# Mutating a nanobody against a putative bacterial acetyltransferase

The target is a putative acetyltransferase from bacteria, and the sequence used may represent one domain of it. The binding site is largely a helical stretch carrying charged side chains and small alanines, together with a neighboring strand and loop.

Target sequence: MDIRDATAADIDGILAIYNDAVAHTTAIWNETLVDRDNRLAWLTARTEAGYPVLVAVDSAGAVLGYASFGDWRAFDGYRHTVEHSVYVRADARGGGIGRALMEALIARARALGKHVMVAGIDAENAASLKLHAALGFKAVGHLPEVGVKFGRWLDLAFLQLILDPPGTPAR

Starting nanobody (VHH, 117 residues): QVQLVESGGGLVQPGGSLRLSCAASRSIIDIYRMGWYRQAPGKERESVASHYSNGRLYYADSVKGRFTISRDNAKNTVYLQMNSLKPEDTAVYYCTTFDNNGQPISWGQGTQVTVSS

Computed backbone of the complex, before any changes:
Amino acid sequence: MDIRDATAADIDGILAIYNDAVAHTTAIWNETLVDRDNRLAWLTARTEAGYPVLVAVDSAGAVLGYASFGDWRAFDGYRHTVEHSVYVRADARGGGIGRALMEALIARARALGKHVMVAGIDAENAASLKLHAALGFKAVGHLPEVGVKFGRWLDLAFLQLILDPPGTPAR
Amino acid sequence: QVQLVESGGGLVQPGGSLRLSCAASRSIIDIYRMGWYRQAPGKERESVASHYSNGRLYYADSVKGRFTISRDNAKNTVYLQMNSLKPEDTAVYYCTTFDNNGQPISWGQGTQVTVSS
Repeated sequence: MDIRDATAADIDGILAIYNDAVAHTTAIWNETLVDRDNRLAWLTARTEAGYPVLVAVDSAGAVLGYASFGDWRAFDGYRHTVEHSVYVRADARGGGIGRALMEALIARARALGKHVMVAGIDAENAASLKLHAALGFKAVGHLPEVGVKFGRWLDLAFLQLILDPPGTPAR
Repeated sequence: QVQLVESGGGLVQPGGSLRLSCAASRSIIDIYRMGWYRQAPGKERESVASHYSNGRLYYADSVKGRFTISRDNAKNTVYLQMNSLKPEDTAVYYCTTFDNNGQPISWGQGTQVTVSS
């Protein structure tokens, strides 16, 4: 298993993982499947903004998972804060891929000089919550019933990692 | 949802100029990122230029110094001024909008730019 920056050649693998998460999980609070051009545009937008999209690939080059981050919110005052997501292919979960992707992603956020990483996670997703806690993320908020999927209300848990020591913001 | 309509494409000789316009169906002042993509026959779509809500601009290396992206918030319109056009710039050009997570919100129908003698 190798972790590297995604290229356009990885889009079909990313698309499959994304659409599976849309169709079958509460990792993405949207029920509309997307096409290849949508995910290619997403990949291009992330890399153009200077943000990584990392893939975990097997020896045959198959995408086992991916992770990325982007700006937390649009206003410039948020420029030191990113929100991330991590996805592992359904048949590849439980083998440490999610942790490996997140460790690499955190290293990239530090290298870019980001101060905070935030994740919004389904409050019932015990595996993801446990993973983030093990990586040093702190639960900082709980928003009951702010989402809906599969005909039921969903609670959002916010987790936060402060990446560098306290200090005055750069620029 | 934002509806996007591109215009201003056409046939032009090498070295010529074109100005593309993208009219949005609603206010664009709060849109995180608006940009232009292009797709040549047999090629993947590529980002050409982007205008971010904080004023940051992006240009692909292949167009730097030749293309200029701008916004007119009062007209809900984004422009791409294309100067010193080359045959390699021949493509369908799409106006796009994206949220802060990199998710595409809207695509236009596209406008054809053809650069040939």

Residues are numbered sequentially along each chain, not by an antibody scheme. All structures and changes in binding described here came from computation, not experiment.

In the starting model, the nanobody's CDR3 loop lay along the target helix from Asn38 to Arg46. CDR1, CDR2 and the framework surrounded target Glu48, and CDR1 also reached target Asp71. In each round, a script mutated the best design so far, called the template, and the variant was compared with it.

## Round 1: Ser50Arg + Gly102Met + Pro104Leu

This variant ranked far lower than the starting design, which remained the template. In CDR2, Ser50 had hydrogen-bonded to target Glu48. In CDR3, Pro104 had rested against target Asn38 and Ala41, while Gly102 only grazed the helix. Larger side chains may have crowded the interface, but no reliable binding pose emerged to show it.

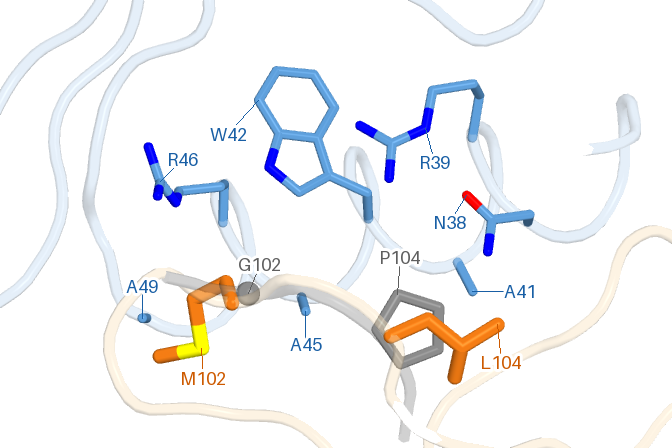
Gly102Met and Pro104Leu near target Asn38, Ala41, Trp42 and Ala45, with old side chains in gray, new ones in orange and target residues in blue. Throughout, dashed lines are the polar contacts of just the one model drawn; the text goes by what most predictions agree on, which may be fewer bonds.

## Round 2: Ile29Ser + Gly102Leu + Gln103Glu

These mutations were expected to enhance affinity, and the variant became the template. In CDR3, Leu102 packed against target Ala45 and Arg46, which glycine had scarcely reached. Glu103 turned a hydrogen bond with target Arg39 into a salt bridge and leaned on target Trp42. Position 29, in CDR1, made no lasting contact either way. Better filling and charge pairing plausibly contributed, though neither was tested alone.

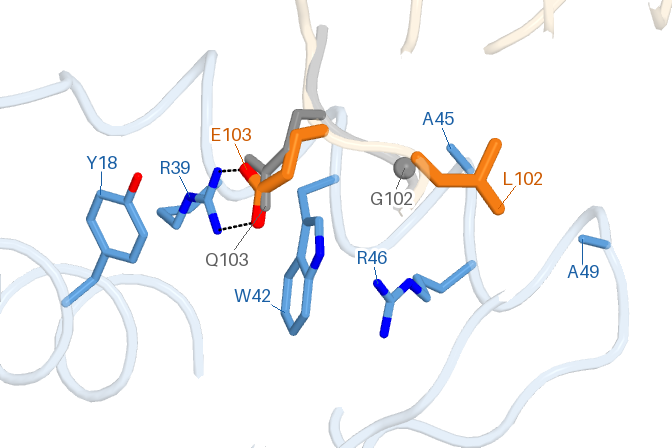
Gly102Leu and Gln103Glu beside target Arg39, Trp42, Ala45 and Arg46.

## Round 3: Asn100Ile

The ranking was essentially unchanged, so the template was kept. Asn100, in CDR3, had hydrogen-bonded to the backbone of target Asp71 and Trp72. Isoleucine instead packed against target Asp71, Arg73 and Ala74, while the binder's Asn101 lost a hydrogen bond to target Glu83. Nonpolar contact apparently made up for the lost bonds.

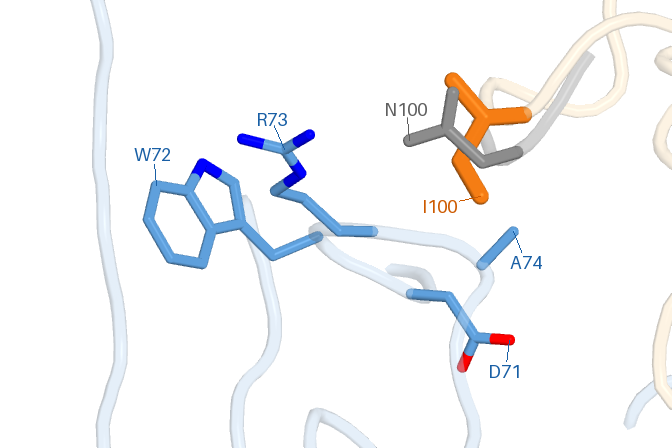
Asn100Ile beside target Asp71, Trp72, Arg73 and Ala74.

## Round 4: Tyr52Ile

By the model, this variant was about as likely to bind as the template, and it was not adopted. Isoleucine gave up this CDR2 position's hydrogen bond to target Glu48, and the binder's Ser50 and Arg56 lost theirs too. New contacts, from binder Arg33 to target Ala45 and binder Asn101 to target Arg46, may have compensated.

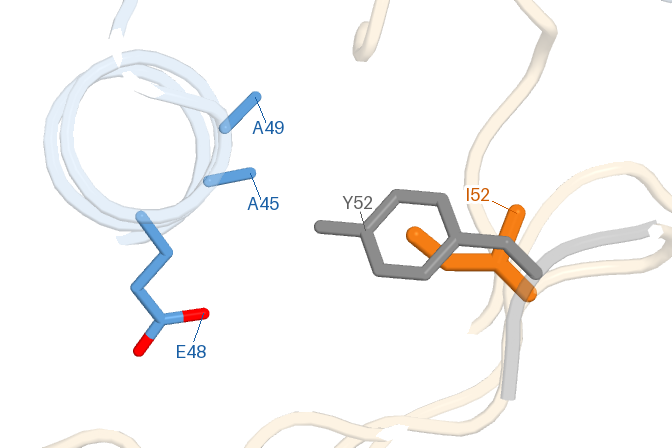
Tyr52Ile near target Ala45, Glu48 and Ala49.

## Round 5: Arg56Val + Tyr58Arg + Leu102Phe + Glu103Lys

This set was expected to reduce affinity sharply and was dropped. In CDR2, Arg56 and Tyr58 had both engaged target Glu48. In CDR3, phenylalanine added bulk where leucine had fitted, and lysine replaced the acidic partner of target Arg39. Charge repulsion was a possible cause, but the variant could not be placed with confidence.

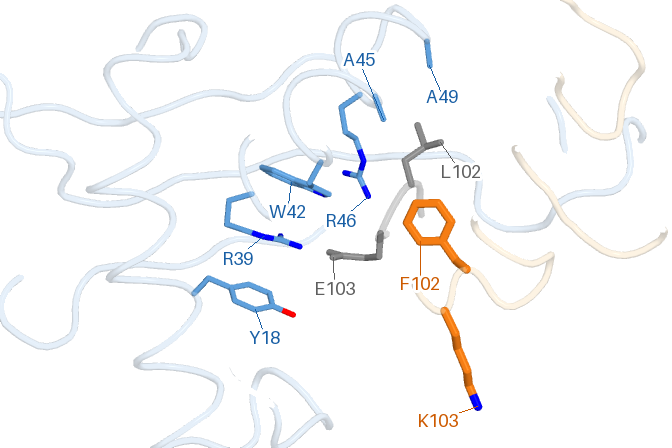
Leu102Phe and Glu103Lys, laid onto the template's pose, near target Arg39, Trp42, Ala45 and Arg46.

## Round 6: Tyr32Phe + Arg33Gly + Tyr52Leu

The variant ranked far lower and was set aside. In CDR1, Phe32 still packed near target Asp71 but lacked the hydroxyl that had bonded to it. Gly33 and CDR2's Leu52 gave up a salt bridge and a hydrogen bond to target Glu48. The nanobody adopted a different pose, perhaps because these polar contacts disappeared together.

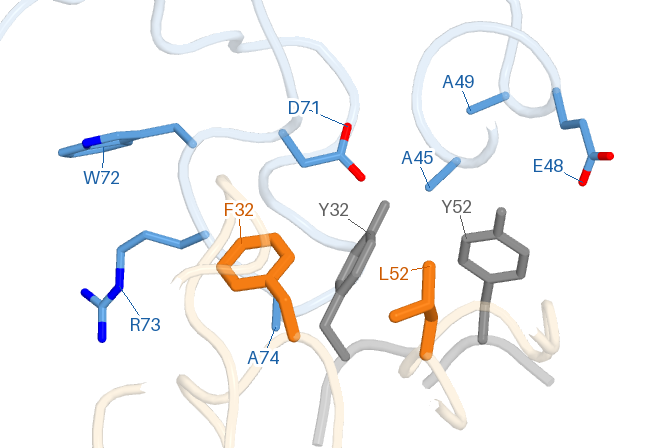
Tyr32Phe and Tyr52Leu with target Glu48, Asp71, Arg73 and Ala74.

## Round 7: Ile31Phe + Tyr32Arg + Asn100Ile + Asn101His

The model judged this variant more likely to bind, making it the new template. In CDR1, Arg32 formed a salt bridge with target Asp71 in place of tyrosine's hydrogen bond, while position 31 still had no steady contact. In CDR3, Ile100 packed as in round 3, and His101 kept a backbone hydrogen bond to target Arg46 but not the bond to Glu83. The binder's Tyr52 gained packing against target Glu48 and Ala49. Since Asn100Ile alone had been neutral, the benefit probably involved the other mutations, possibly the new charge pair.

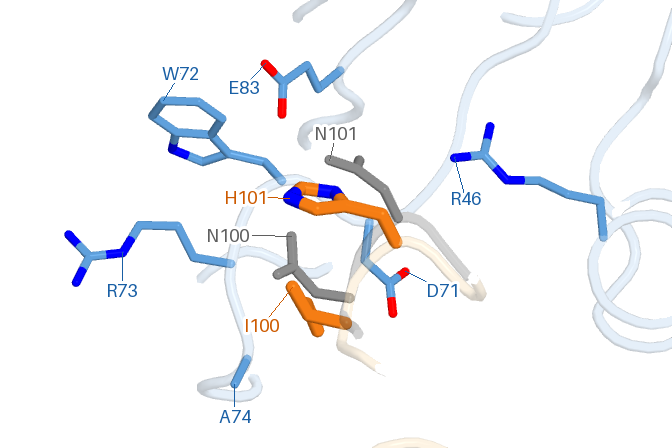
Asn100Ile and Asn101His near target Arg46, Asp71, Arg73 and Glu83.

## Round 8: Arg32Lys + Arg33Glu + Leu102Ile

These changes were expected to hurt badly and were discarded. In CDR1, lysine preserved the positive charge that had paired with target Asp71, but glutamate reversed the one facing target Glu48. In CDR3, isoleucine reshaped the side chain lying on target Ala45 and Arg46. With no dependable pose, repulsion from Glu48 was only a guess at the cause.

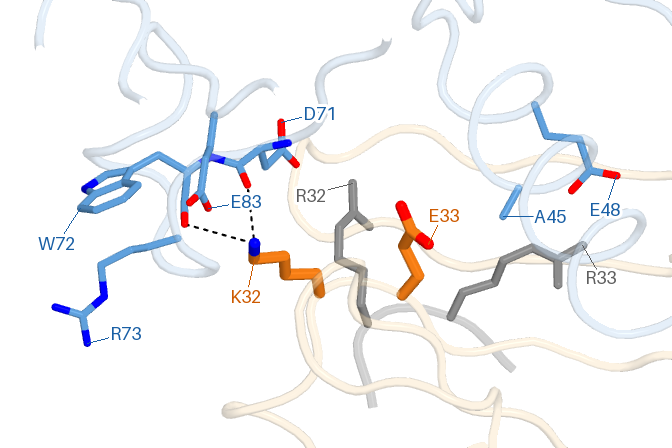
Arg32Lys and Arg33Glu near target Ala45, Glu48 and Asp71.

## Round 9: Arg32Tyr + Tyr52Leu + His101Gly

A large reduction in affinity was predicted, and the template stayed. In CDR1, Tyr32 offered target Asp71 a hydrogen bond instead of a salt bridge. In CDR2, Leu52 lost touch with target Glu48 and Ala49. Gly101 retained the backbone bond to target Arg46, but its CDR3 neighbors Glu103 and Pro104 stopped packing on target Trp42. Glycine's flexibility may have loosened the loop.

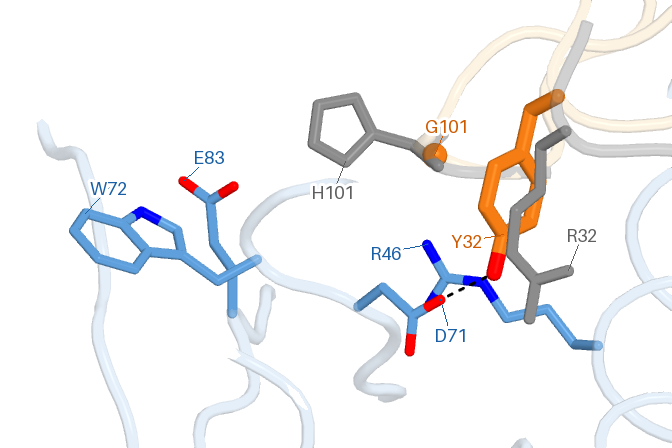
His101Gly and Arg32Tyr near target Arg46, Asp71 and Glu83.

## Round 10: Arg32Tyr + Ser50Asp + Tyr58Arg + Ile100Met

This combination ranked far below the template and was not kept. In CDR2, Arg58 gained a salt bridge with target Glu48, but Asp50 put a negative charge beside that same glutamate, and Tyr52 lost its hold there. CDR1's Tyr32 again only hydrogen-bonded to target Asp71, and CDR3's Met100 packed on target Arg73 alone. Together these losses apparently outweighed the new salt bridge.

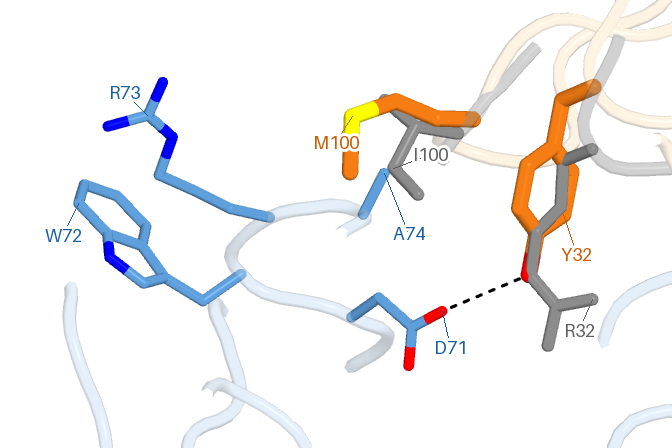
Ile100Met and Arg32Tyr beside target Asp71, Arg73 and Ala74.

## Round 11: Tyr58His + Ile100Arg + Leu102Ile + Glu103Phe

By the model, this variant was much less likely to bind, so it was dropped. CDR2 lost the tyrosine that had covered target Glu48. In CDR3, arginine replaced a nonpolar contact with target Arg73, isoleucine altered the residue against the helix, and phenylalanine removed the charge paired with target Arg39. No trustworthy pose was available to explain the drop.

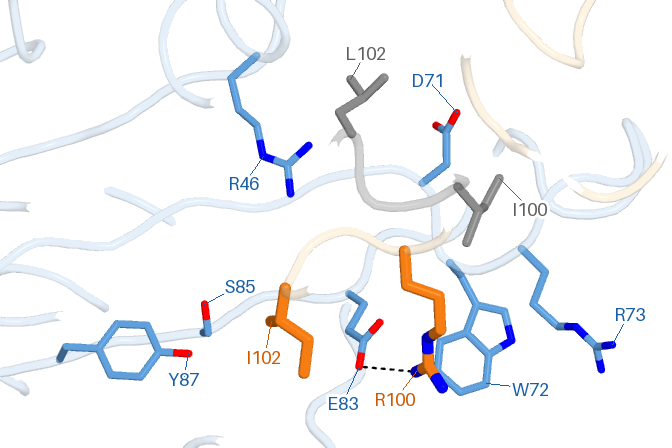
Ile100Arg and Leu102Ile near target Arg46, Asp71, Arg73 and Glu83.

## Round 12: Arg33Ser + Tyr58Phe + Phe98Trp + His101Arg

The variant ranked much lower, leaving the template in place. CDR1's Ser33 lost contact with the target, while CDR2's Phe58 still packed on target Glu48. In CDR3, Trp98 touched target Ala45 but no longer Ala41. Arg101 gained a salt bridge with target Glu83, yet binder Arg32 lost its own with target Asp71, possibly because the two arginines competed for this acidic patch.

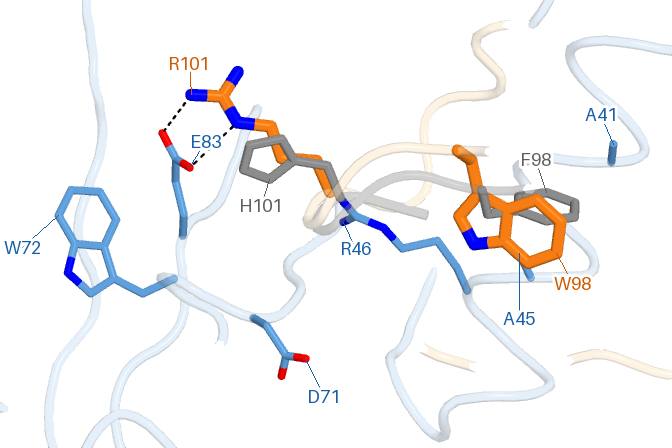
His101Arg and Phe98Trp near target Ala41, Ala45, Asp71 and Glu83.

## Round 13: Arg32Gly + Tyr58Ser + His101Gln

These mutations were expected to reduce affinity and were not carried forward. CDR1's Gly32 abandoned the salt bridge with target Asp71, and CDR2's Ser58 only brushed target Glu48. The framework's Glu44 also lost contact with target Arg36 and Leu40. In CDR3, Gln101 added hydrogen bonds to target Arg46 and the Asp71 backbone, which seemingly did not repay the losses.

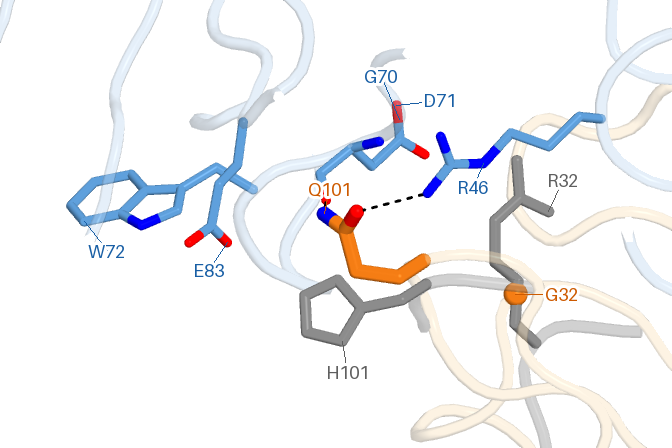
His101Gln and Arg32Gly near target Arg46, Asp71 and Glu83.

## Round 14: Arg33Ala

This mutation was expected to help, and the variant became the template. Alanine gave up CDR1's packing on target Ala45 and its salt bridge with target Glu48. The binder's Tyr52 gained a hydrogen bond to the Ala45 backbone and lost packing on target Ala49. These contacts did not fully explain the gain, though removing the long arginine may have relieved crowding. Glycine and serine here had come only with other mutations, so their own effects were unknown.

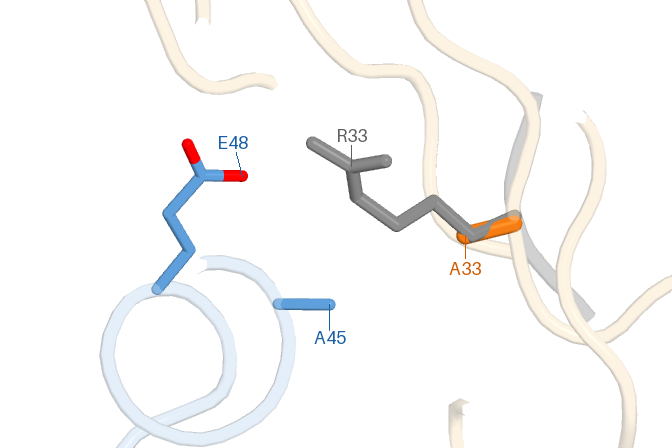
Arg33Ala beside target Ala45 and Glu48.

## Round 15: Phe98Leu

This mutation was expected to reduce affinity greatly and was rejected. CDR3's Phe98 had lain across target Ala41 and Ala45, whereas leucine only grazed Ala45. Binder Tyr52 lost its bond to the Ala45 backbone, and binder Ile100 its packing on target Asp71. The alanines leave a flat, nonpolar patch on the helix, which the phenyl ring probably fitted better.

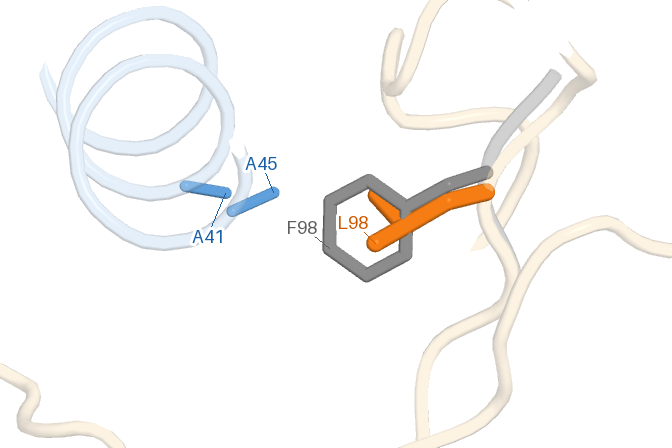
Phe98Leu facing target Ala41 and Ala45.

## Round 16: Arg56Lys + Ile100His + His101Glu + Glu103Phe

The model made this variant far less likely to bind, and the template was retained. CDR2's Lys56 still bonded to the backbone of target Glu48 but lost Ala49. In CDR3, His100 made only faint contact, Glu101 sat close to the like-charged target Glu83, and Phe103 packed on target Trp42 without pairing with Arg39. Poorer charge matching probably contributed.

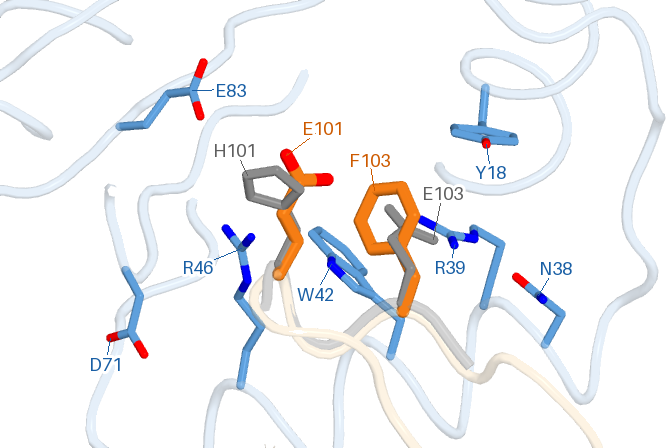
Glu103Phe and His101Glu near target Arg39, Trp42, Arg46 and Glu83.

## Round 17: Arg56Gly + Tyr58Phe + Phe98Met + Ile100Tyr

This set ranked far lower and was not adopted. In CDR2, Gly56 lost arginine's hydrogen bonds to the backbone of target Glu48 and Ala49, while Phe58 kept its packing. In CDR3, Met98 still covered target Ala41 and Ala45, but Tyr100 reached only target Ala74. The losses at positions 56 and 100 were plausible causes, though neither was isolated.

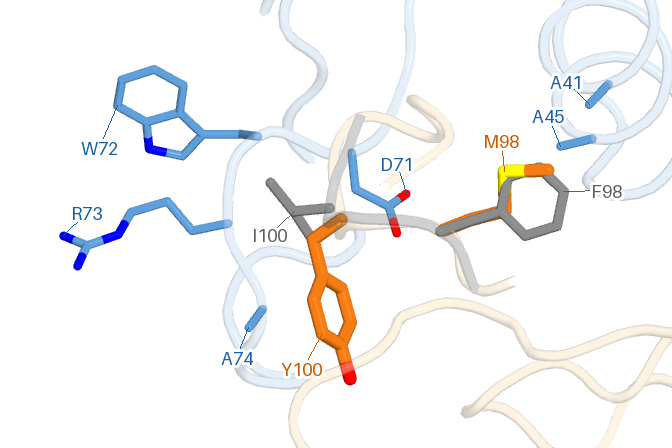
Ile100Tyr and Phe98Met near target Ala41, Ala45, Arg73 and Ala74.

## The resulting design

The best design came from round 14 and carried Ile29Ser + Ile31Phe + Tyr32Arg + Arg33Ala + Asn100Ile + Asn101His + Gly102Leu + Gln103Glu. It ranked far higher than the starting nanobody, and its interface was predicted with confidence.

Final sequence: QVQLVESGGGLVQPGGSLRLSCAASRSISDFRAMGWYRQAPGKERESVASHYSNGRLYYADSVKGRFTISRDNAKNTVYLQMNSLKPEDTAVYYCTTFDIHLEPISWGQGTQVTVSS

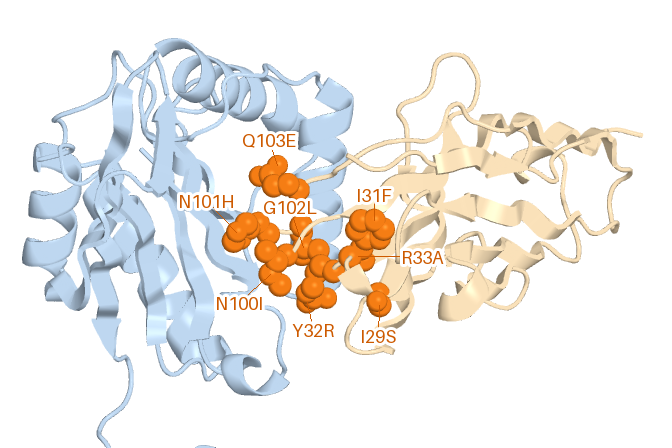
The whole final complex, with the target in pale blue, the binder in pale orange and side chains that differ from the start as orange spheres.

## What this target wants from a binder

The predictions favor close nonpolar packing along the target helix. The clearest case is binder Phe98 over target Ala41 and Ala45, supported by Leu102, Pro104 and the framework's Tyr37 and Trp107. At binder position 100, either isoleucine or asparagine suited the target loop.

Around this core, they favor complementary charges: binder Arg32 with target Asp71, Glu103 with target Arg39, and the framework's Glu44 and Arg45 with target Arg36 and Asp37. Binder Ser47, Ser50, Tyr52 and Arg56 supply hydrogen bonds to target Glu48, and Tyr58 packs against it, although Tyr52 could be replaced in one template. Alanine is preferred to arginine at binder position 33, so a salt bridge is not automatically a gain.

The predictions argue most directly against shrinking binder Phe98 to leucine. On the weaker evidence of combined mutations, they also disfavor acidic side chains near target Glu48 or Glu83, removing the charge of binder Arg32 or Glu103, and stripping several contacts from target Glu48 and Asp71 at once.